Recognition of an opine dehydrogenase domain-containing protein by a nanobody

The target is a bacterial opine dehydrogenase domain-containing protein, possibly represented here by a single domain. Its site combines a helix bearing charged residues and small alanines with the loops and helical segments nearby.

Target sequence: MNPIVHPPGVLLNAGRVERSRGEFYFYEEGVTPGVVKVIEGLDRERLALGAAYGIALTPVAEGFAKAGFGPRGDLWSVINGSRMLTALRAPGQLDTRWLTEDIPYGLATWTALAEKIGVEMPVARSLIALGSALLGRDFEAERRDLRALGIDNLPVESLARYLETGGKE

Starting nanobody sequence: QVQLQESGGGLVQAGGSLRLSCAASGSISSKALWTWYRQAPGKQREWVATMVDDEAIVYASSVEGRFTLSRDNAKNTVYLQMNSLKPEDTAVYYCNLYQGPLDYWGQGTQVTVSS

In silico complex, binder last:
């Protein structure tokens, strides 16, 4: 699950996913400089949320570089410097777990946490709204129940995991 | 419309210090995010640090412990105190202000660290 990259990438390429049935390279062809700007905005919202909960999250570009995908640098450079990432194909359809898991269990869980402490996440909310309209689902209603997750009693390390991955490992 | 002006760059010897400033004009949200980036010659832009508020600041691992972000809300200005500078810190430093979903960028200030 990668709620920072998958929902923006798929949603901003939705027509191409449907028309081509995913016959394109997701990062090399789909995550263009404009899409990167949306991803970077979403990541800043995630970082702000983490900081408000007392958690120093790693920016997505630094996380990719530390994982060995590409050279250190900005997100565009890390992605396009990675042979592994640039060879990855897009999902074959919009009803993909890259939306149906990453939005409700990632983005919508993040916006629910943000509401509790007054952090604004306009890019995240826009992506949730677009995904919900696109698939005819109410992803906010499908999100994880914060009480069922035990968020109020979770150790800081477990909360960091939710903010980095959108859920349990 | 927000405009950003960086200042405080210059030439310094390794081990030295510099303080960069980024002053904003226009309407600035109290929830805006201030970020510094840098770009070395022949390299891509690198994230340096982001300030969410005075007590919520995140640094890149390459600068943590050496660089400190702070701000003066009365002046709509953020500061990057850079200590124990290394030649690897040589770059143009850019200030970014995020008032989601919009970004604002300064023109950059050159920092050169000689060995």
């Amino acid at each position: 699950m990668n709620p920072i990259v998958h929902p923006p990438g798929v949603l901003l390429n939705a027509g191409r996913v449907e028309r081509s049935r995913g016959e394109f390279y997701f990062y090399e062809e789909g995550v263009t400089p404009g899409v990167v700007k949306v991803i970077e905005g979403l990541d800043r919202e995630r970082l702000a949320l983490g900081a408000a909960y007392g958690i120093a999250l790693t920016p997505v570009a630094e996380g990719f570089a530390k994982a060995g995908f590409g050279p250190r640098g900005d997100l565009w450079s890390v992605i396009n410097g990675s042979r592994m990432l640039t060879a990855l194909r897009a999902p074959g359809q919009l009803d993909t777990r890259w939306l149906t898991e990453d939005i409700p269990y990632g983005l919508a869980t993040w916006t629910a946490l943000a509401e509790k402490i007054g952090v604004e996440m306009p890019v995240a909310r826009s992506l949730i709204a677009l995904g919900s309209a696109l698939l005819g689902r109410d992803f906010e209603a499908e999100r994880r129940d914060l009480r069922a997750l035990g968020i109020d009693n979770l150790p800081v390390e477990s909360l960091a995991r939710y903010l980095e991955t959108g859920g349990k490992e | 419309q927000v405009q950003l002006q960086e200042s405080g760059g210059g030439l310094v010897q390794a081990g030295g210090s510099l303080r960069l400033s980024c002053a904003a004009s226009g309407s600035i949200s109290s929830k805006a995010l201030w970020t510094w980036y840098r770009q070395a010659p022949g390299k891509q832009r690198e994230w340096v640090a982001t300030m969410v508020d005075d007590e919520a600041i995140v640094y890149a691992s390459s600068v943590e412990g050496r660089f400190t972000l702070s701000r003066d809300n009365a002046k709509n200005t953020v500061y990057l105190q850079m200590n124990s500078l290394k030649p690897e810190d040589t770059a143009v430093y850019y200030c970014n202000l995020y008032q989601g979903p919009l970004d604002y960028w300064g023109q950059g200030t050159q920092v050169t660290v000689s060995s």

All structures and binding effects described here come from computed models, and none has been measured. Residues are numbered sequentially along each chain, without an antibody numbering scheme.

The starting nanobody uses all three complementarity-determining regions (CDRs). Its CDR3 meets target Arg44 and Glu45, CDR1 reaches target Ala48 and the loop around Gly118, and CDR2 lies against target Ala48 and Ala51. Framework residues add further contacts.

The first variant, Tyr98→Ala/Asp103→Ala in CDR3, is a poorer predicted binder than the starting design. Binder Tyr98 originally lies across target Gly41, Arg44 and Glu45 and hydrogen-bonds to the glutamate, while binder Asp103 forms a salt bridge with Arg44. Alanine can supply neither polar interaction. The variant cannot be placed reliably on the target, and the cost cannot be divided between its mutations.

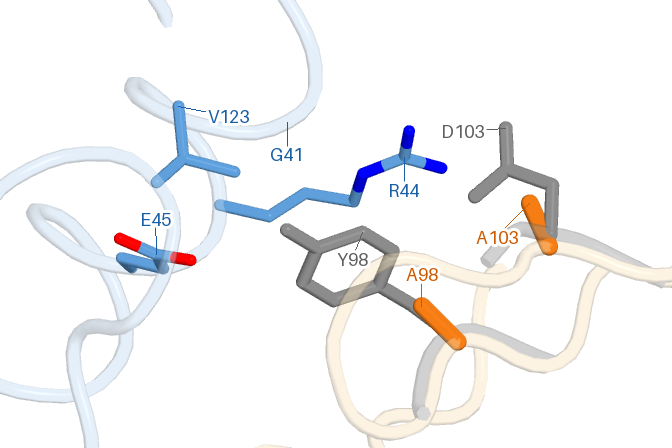
Tyr98→Ala/Asp103→Ala is overlaid on the earlier pose, with old side chains gray, new ones orange, and target Gly41, Arg44, Glu45 and Val123 blue. In every panel, a dashed line is a polar contact in that particular model; the discussion ignores those that don't recur across predictions.

Pro101→Val, also in CDR3, is predicted to be beneficial. The proline only grazes target Pro122 and Val123, whereas valine settles against both. Its branched hydrocarbon side chain probably covers this nonpolar patch more fully. The variant becomes the best design so far.

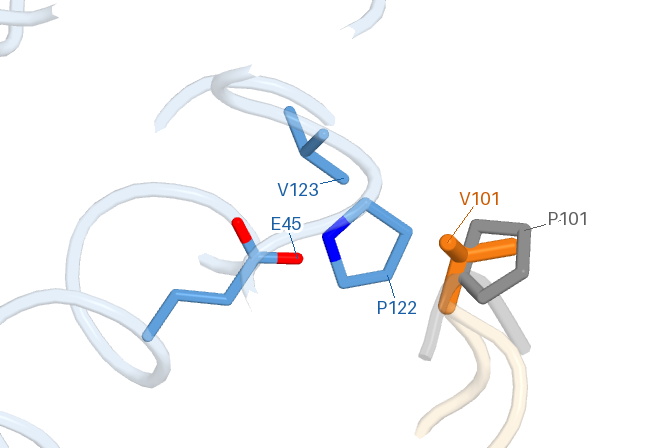
Pro101→Val is shown beside target Glu45, Pro122 and Val123.

With Ala56→Val/Asp103→Asn, the modelled interaction gets weaker. Binder Ala56, in CDR2, lightly touches target Ala51 and Ala52, and binder Asp103 pairs with target Arg44. Valine adds bulk, while asparagine keeps the shape of aspartate but removes its charge. Either could be responsible, and the new contacts are uncertain.

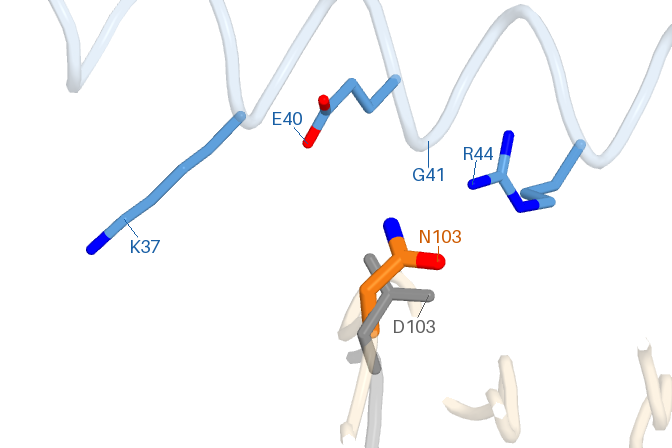
Asp103→Asn is shown with target Lys37, Glu40, Gly41 and Arg44.

The predicted effect of Ile57→Thr in CDR2 is negative. The isoleucine has no consistent contact with the target, and the variant has no dependable modelled orientation, so contacts do not explain this result.

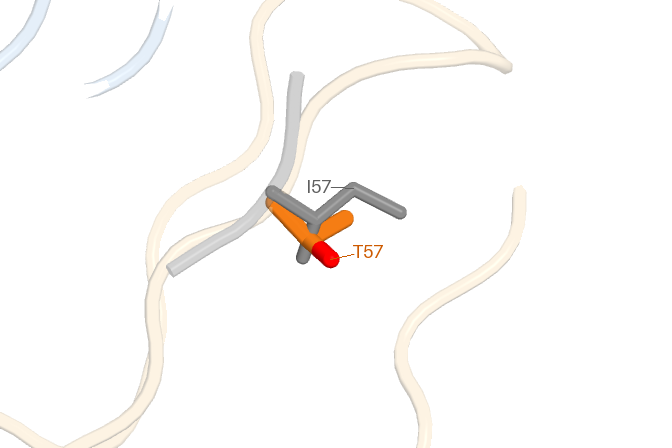
Ile57→Thr is overlaid on the earlier pose, with no target residue near enough to draw.

Val52→Tyr/Ala56→Met, both in CDR2, is predicted to be strongly deleterious. Binder Val52 rests on target Ala48, with binder Ala56 close to target Ala51 and Ala52. An alanine-rich surface lets a partner approach closely and may leave little room for two larger side chains. Crowding remains an inference, because the variant's position is unresolved.

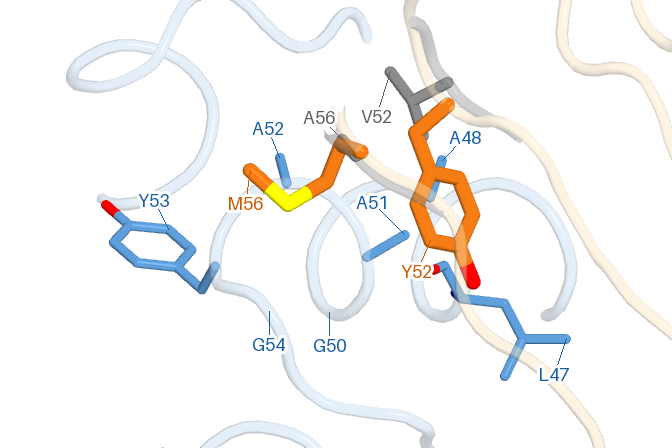
Val52→Tyr/Ala56→Met is overlaid on the earlier pose near target Ala48, Ala51, Ala52 and their neighbors.

Tyr59→Arg/Asn96→Phe gives a much poorer predicted binder. Beforehand, Tyr59 in CDR2 brushes target Ala56, and Asn96 in CDR3 brushes target Arg44. The mutations add a positive charge at one position and replace a small amide with an aromatic ring at the other. No reliable complex emerges to suggest which matters more.

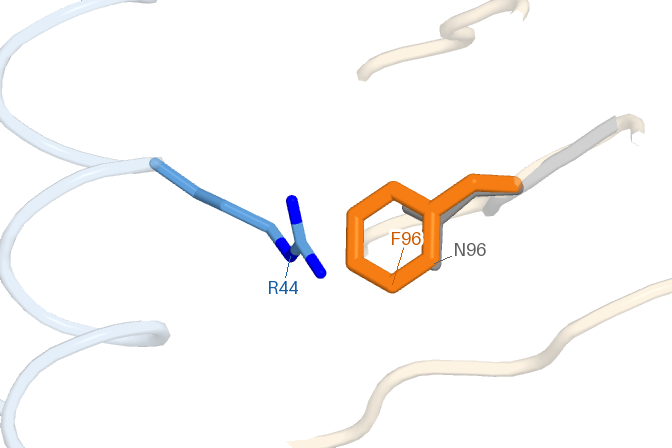
Asn96→Phe is overlaid on the earlier pose beside target Arg44.

With Leu33→Val/Val58→Ala, the modelled interaction gets much stronger. In CDR1, Leu33 touches target Arg44 and Ala48, while valine retains only Ala48. In CDR2, Ala58 keeps the contacts that valine makes with target Ala51 and Ala56. Smaller side chains may let the surfaces fit together more easily, although neither mutation is tested alone. Both join Val101 in the best design so far.

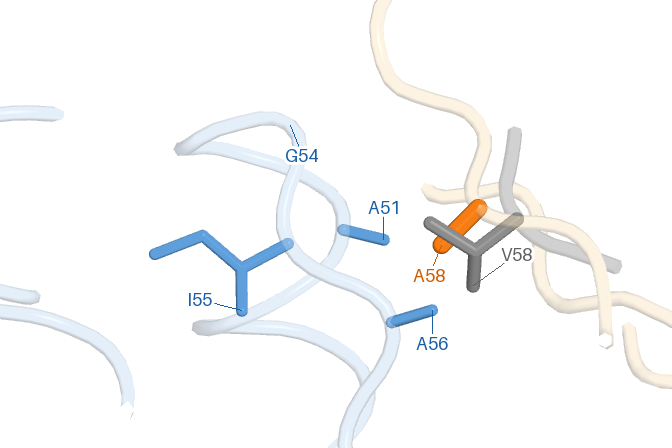
Val58→Ala is shown with target Ala51, Gly54, Ile55 and Ala56.

Asp103→Leu has a strongly negative predicted effect. The binder's aspartate lies near the like charge of target Glu40, but also rests against target Arg44 and forms the salt bridge. Leucine removes repulsion and attraction together, and leaves the placement uncertain. The attraction appears to matter more.

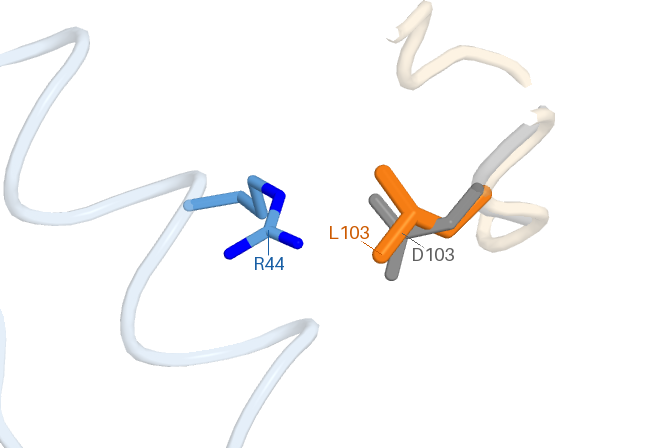
Asp103→Leu is overlaid on the earlier pose next to target Arg44.

Ala56→Gly yields a better predicted binder. The residue itself still only skims target Ala51 and Ala52, but binder Thr50 now packs against Ala51, and the backbone of binder Ile57 forms a hydrogen bond with the Ala51 backbone. Glycine's small size and conformational freedom plausibly let CDR2 settle closer, so that other residues make the gains. Gly56 is carried forward.

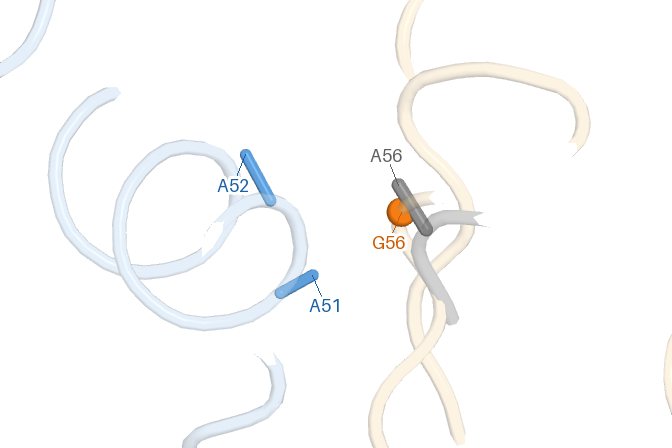
Ala56→Gly is shown beside target Ala51 and Ala52.

On this background, Asp103→Ile is predicted to be highly deleterious. Like leucine, isoleucine cannot replace the salt bridge to target Arg44, and again no trustworthy arrangement is found. The two single mutations suggest that hydrocarbon bulk is no substitute for a carboxylate here.

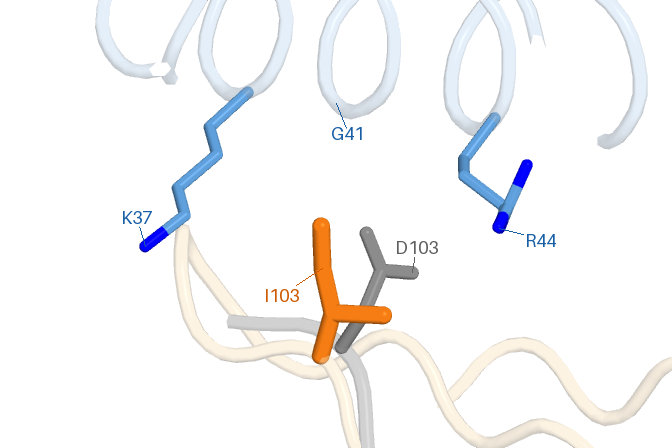
Asp103→Ile is overlaid on the earlier pose with target Lys37, Gly41 and Arg44.

Val33→Ile/Ile57→Thr is predicted to be roughly neutral. Binder residue 33 still contacts target Ala48, and binder residue 57 keeps its hydrogen bond to target Ala51, which uses only backbone atoms. Since Ile57→Thr alone is unfavorable in an earlier background, opposing effects could be cancelling. The best design so far is unchanged.

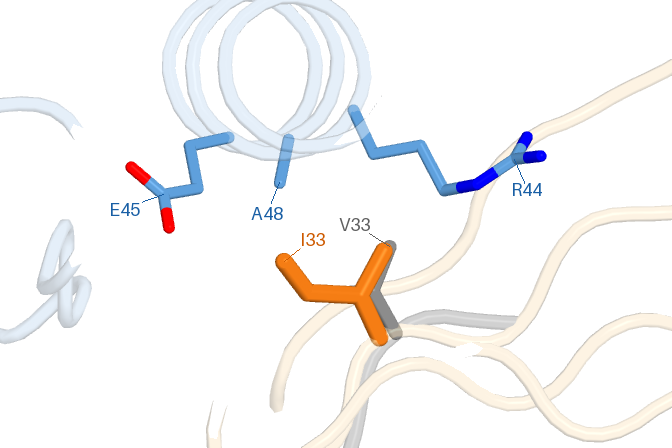
Val33→Ile is shown with target Arg44, Glu45 and Ala48.

For Val33→Ile/Asp53→Asn, the predicted effect is positive. Isoleucine maintains the contact with target Ala48. In CDR2, Asp53 has no steady partner, whereas asparagine hydrogen-bonds to the backbone of target Gly118. An amide can donate a hydrogen bond to a backbone carbonyl, which a carboxylate cannot. That is a plausible source of the gain, though Ile33 may contribute. Both mutations are kept.

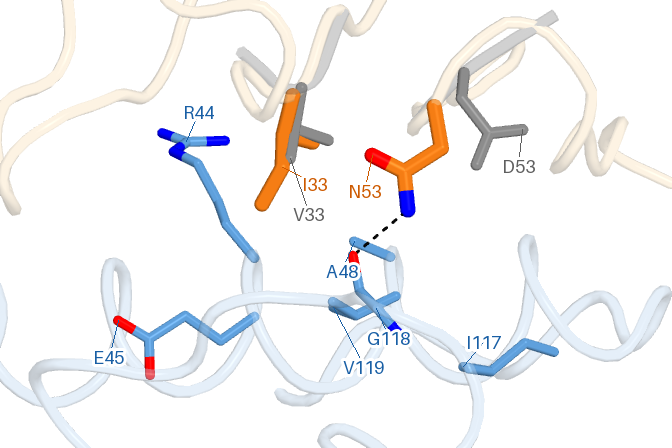
Val33→Ile/Asp53→Asn is shown with target Arg44, Glu45, Ala48, Ile117, Gly118 and Val119.

Lys31→Tyr/Thr50→Tyr makes the modelled interaction much weaker. In CDR1, Lys31 hydrogen-bonds to the target Gly118 backbone and lies against Glu120; its replacement touches target Ala52 and Val119 instead. In CDR2, residue 50 leaves target Ala48 and Ala51 for Leu47, Leu57 and Pro59, hydrogen-bonding to the Leu57 backbone. The whole nanobody shifts: its Gln44 moves from target Arg72 to Ser77, its Trp47 loses target Ala56, and its Val52 loses target Ala52. The new contacts seem to come at the expense of a better overall fit.

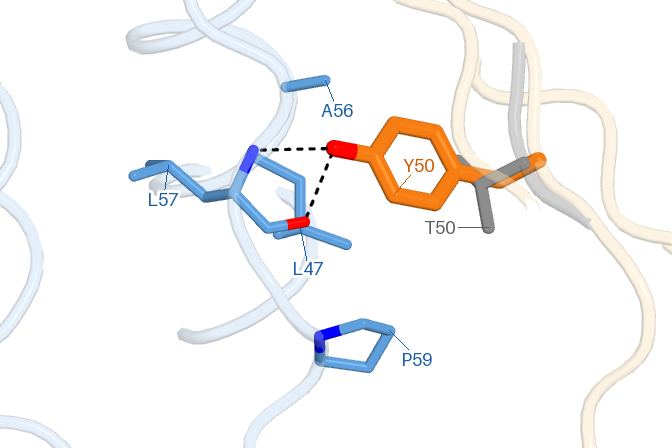
Thr50→Tyr is shown near target Leu47, Ala56, Leu57 and Pro59, with the old binder overlaid on the new pose.

The CDR2 variant Val52→Ile/Ile57→Tyr is a far poorer predicted binder. Binder Val52 by now nestles among target Ala48, Ala52 and Val119, where even one extra carbon may be awkward. A tyrosine at binder position 57 might also disturb the backbone bond to target Ala51. The variant's geometry is too uncertain to distinguish these possibilities.

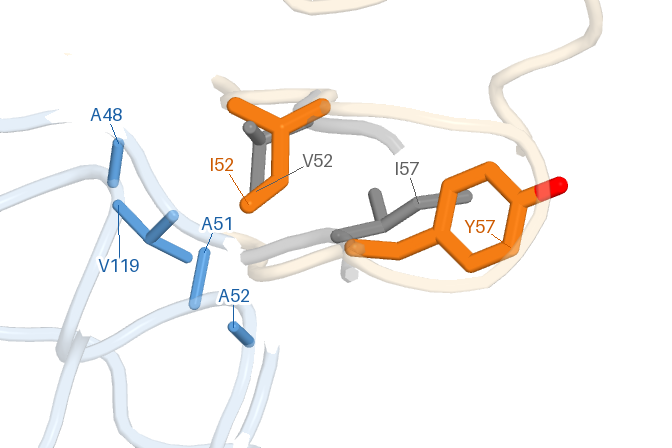
Val52→Ile/Ile57→Tyr is shown with target Ala48, Ala51, Ala52 and Val119.

Asn96→Asp leaves the modelled interaction about as strong as before. Simple contact with target Arg44 becomes a salt bridge, but binder Asp103 loses its packing against the same arginine. The two carboxylates may compete for one partner, leaving little net gain. Asn96 is retained.

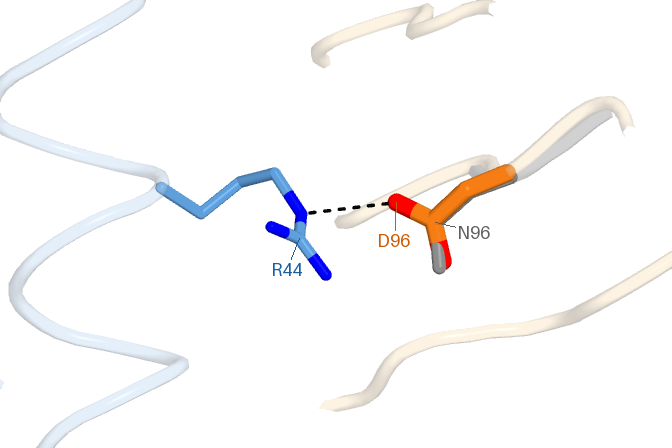
Asn96→Asp is shown beside target Arg44.

Thr50→Val is predicted to be deleterious. Threonine sits against target Ala48 and Ala51, whereas valine makes only glancing contact with target Leu47 and Ala51. Binder Ile57 also loses its backbone bond to Ala51, and binder Asn96 its contact with target Arg44. Because threonine and valine are similar in size, the hydroxyl may help to position this part of the nanobody.

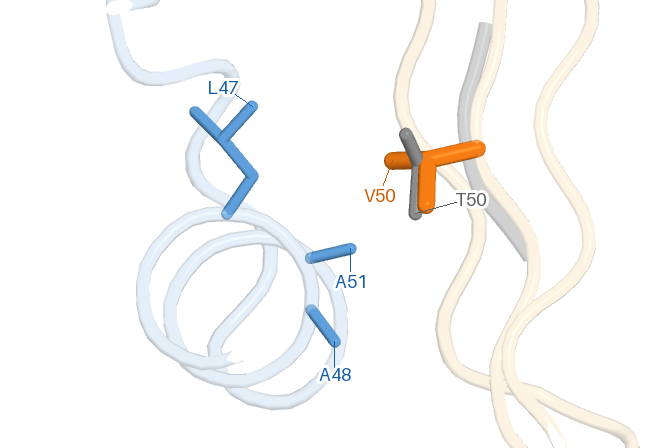
Thr50→Val is shown with target Leu47, Ala48 and Ala51.

The predicted effect of Ile33→Gln is strongly negative. Glutamine keeps the contact with target Ala48 and adds a hydrogen bond to the target Glu120 backbone, so contacts alone do not explain the loss. Stripping water from an amide to place it against a methyl group may cost more than the bond returns.

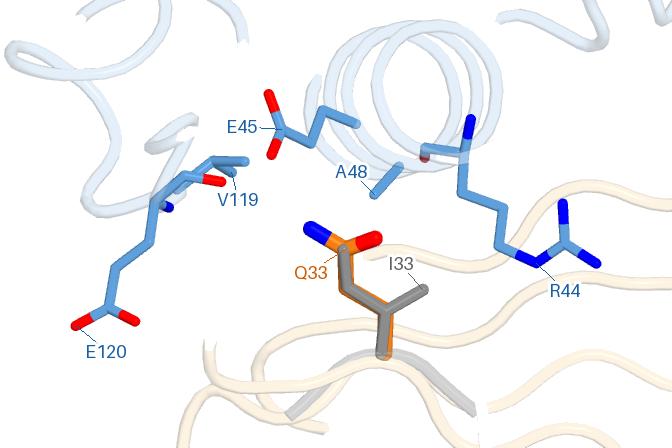
Ile33→Gln is shown with target Arg44, Glu45, Ala48, Val119 and Glu120.

With Asn96→Gly, the modelled interaction becomes far weaker. Asparagine lies against target Arg44, while glycine makes no lasting contact. Removing the side chain probably leaves the arginine less well supported and may loosen CDR3.

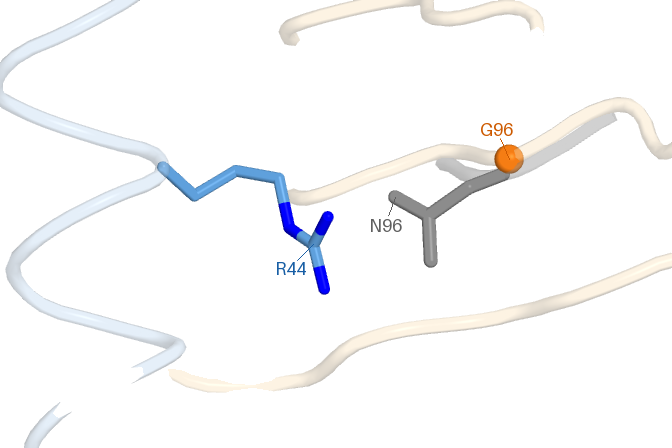
Asn96→Gly is shown next to target Arg44.

The best design overall carries Leu33→Ile/Asp53→Asn/Ala56→Gly/Val58→Ala/Pro101→Val. It is a much better predicted binder than the starting nanobody, and its interface is modelled with confidence.

Final sequence: QVQLQESGGGLVQAGGSLRLSCAASGSISSKAIWTWYRQAPGKQREWVATMVNDEGIAYASSVEGRFTLSRDNAKNTVYLQMNSLKPEDTAVYYCNLYQGVLDYWGQGTQVTVSS

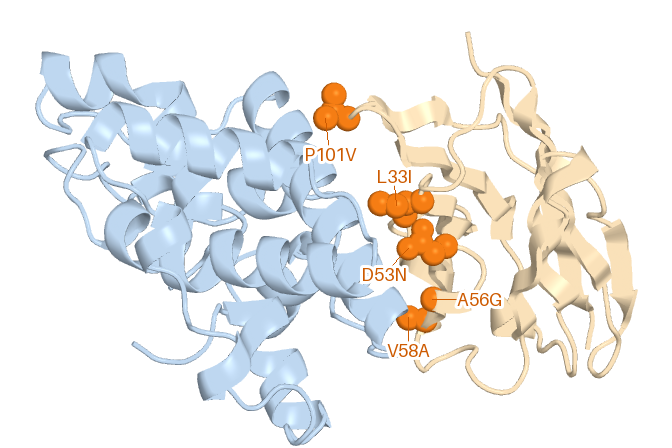
The final complex has the target in pale blue and the binder in pale orange, with side chains that differ from the start as orange spheres.

The predictions favor a binder that surrounds target Arg44. Binder Asp103 supplies the charge, Asn96 a compact polar contact that aspartate can also provide, and framework Tyr37 a hydrogen bond. Binder Tyr98 covers the helix and bonds to target Glu45, although its contribution is not tested alone. Nearby, nonpolar binder Val101 suits target Pro122 and Val123.

Against the target's alanines, the models favor modest side chains on the binder: isoleucine or valine at 33, threonine at 50, valine at 52, glycine at 56 and alanine at 58, with the backbone of residue 57 bonded to target Ala51. Binder Lys31 and Asn53 offer hydrogen-bond donors to the target Gly118 backbone, while framework Gln44 and Trp47 extend the interface onto other loops.

The predictions argue against removing the binder's charge at 103 or its side chain at 96, placing glutamine at 33, or adding bulk along CDR2, though that last lesson rests on paired mutations. An extra hydrogen bond or salt bridge does not by itself ensure stronger predicted binding, and a close fit to the helix appears to matter more.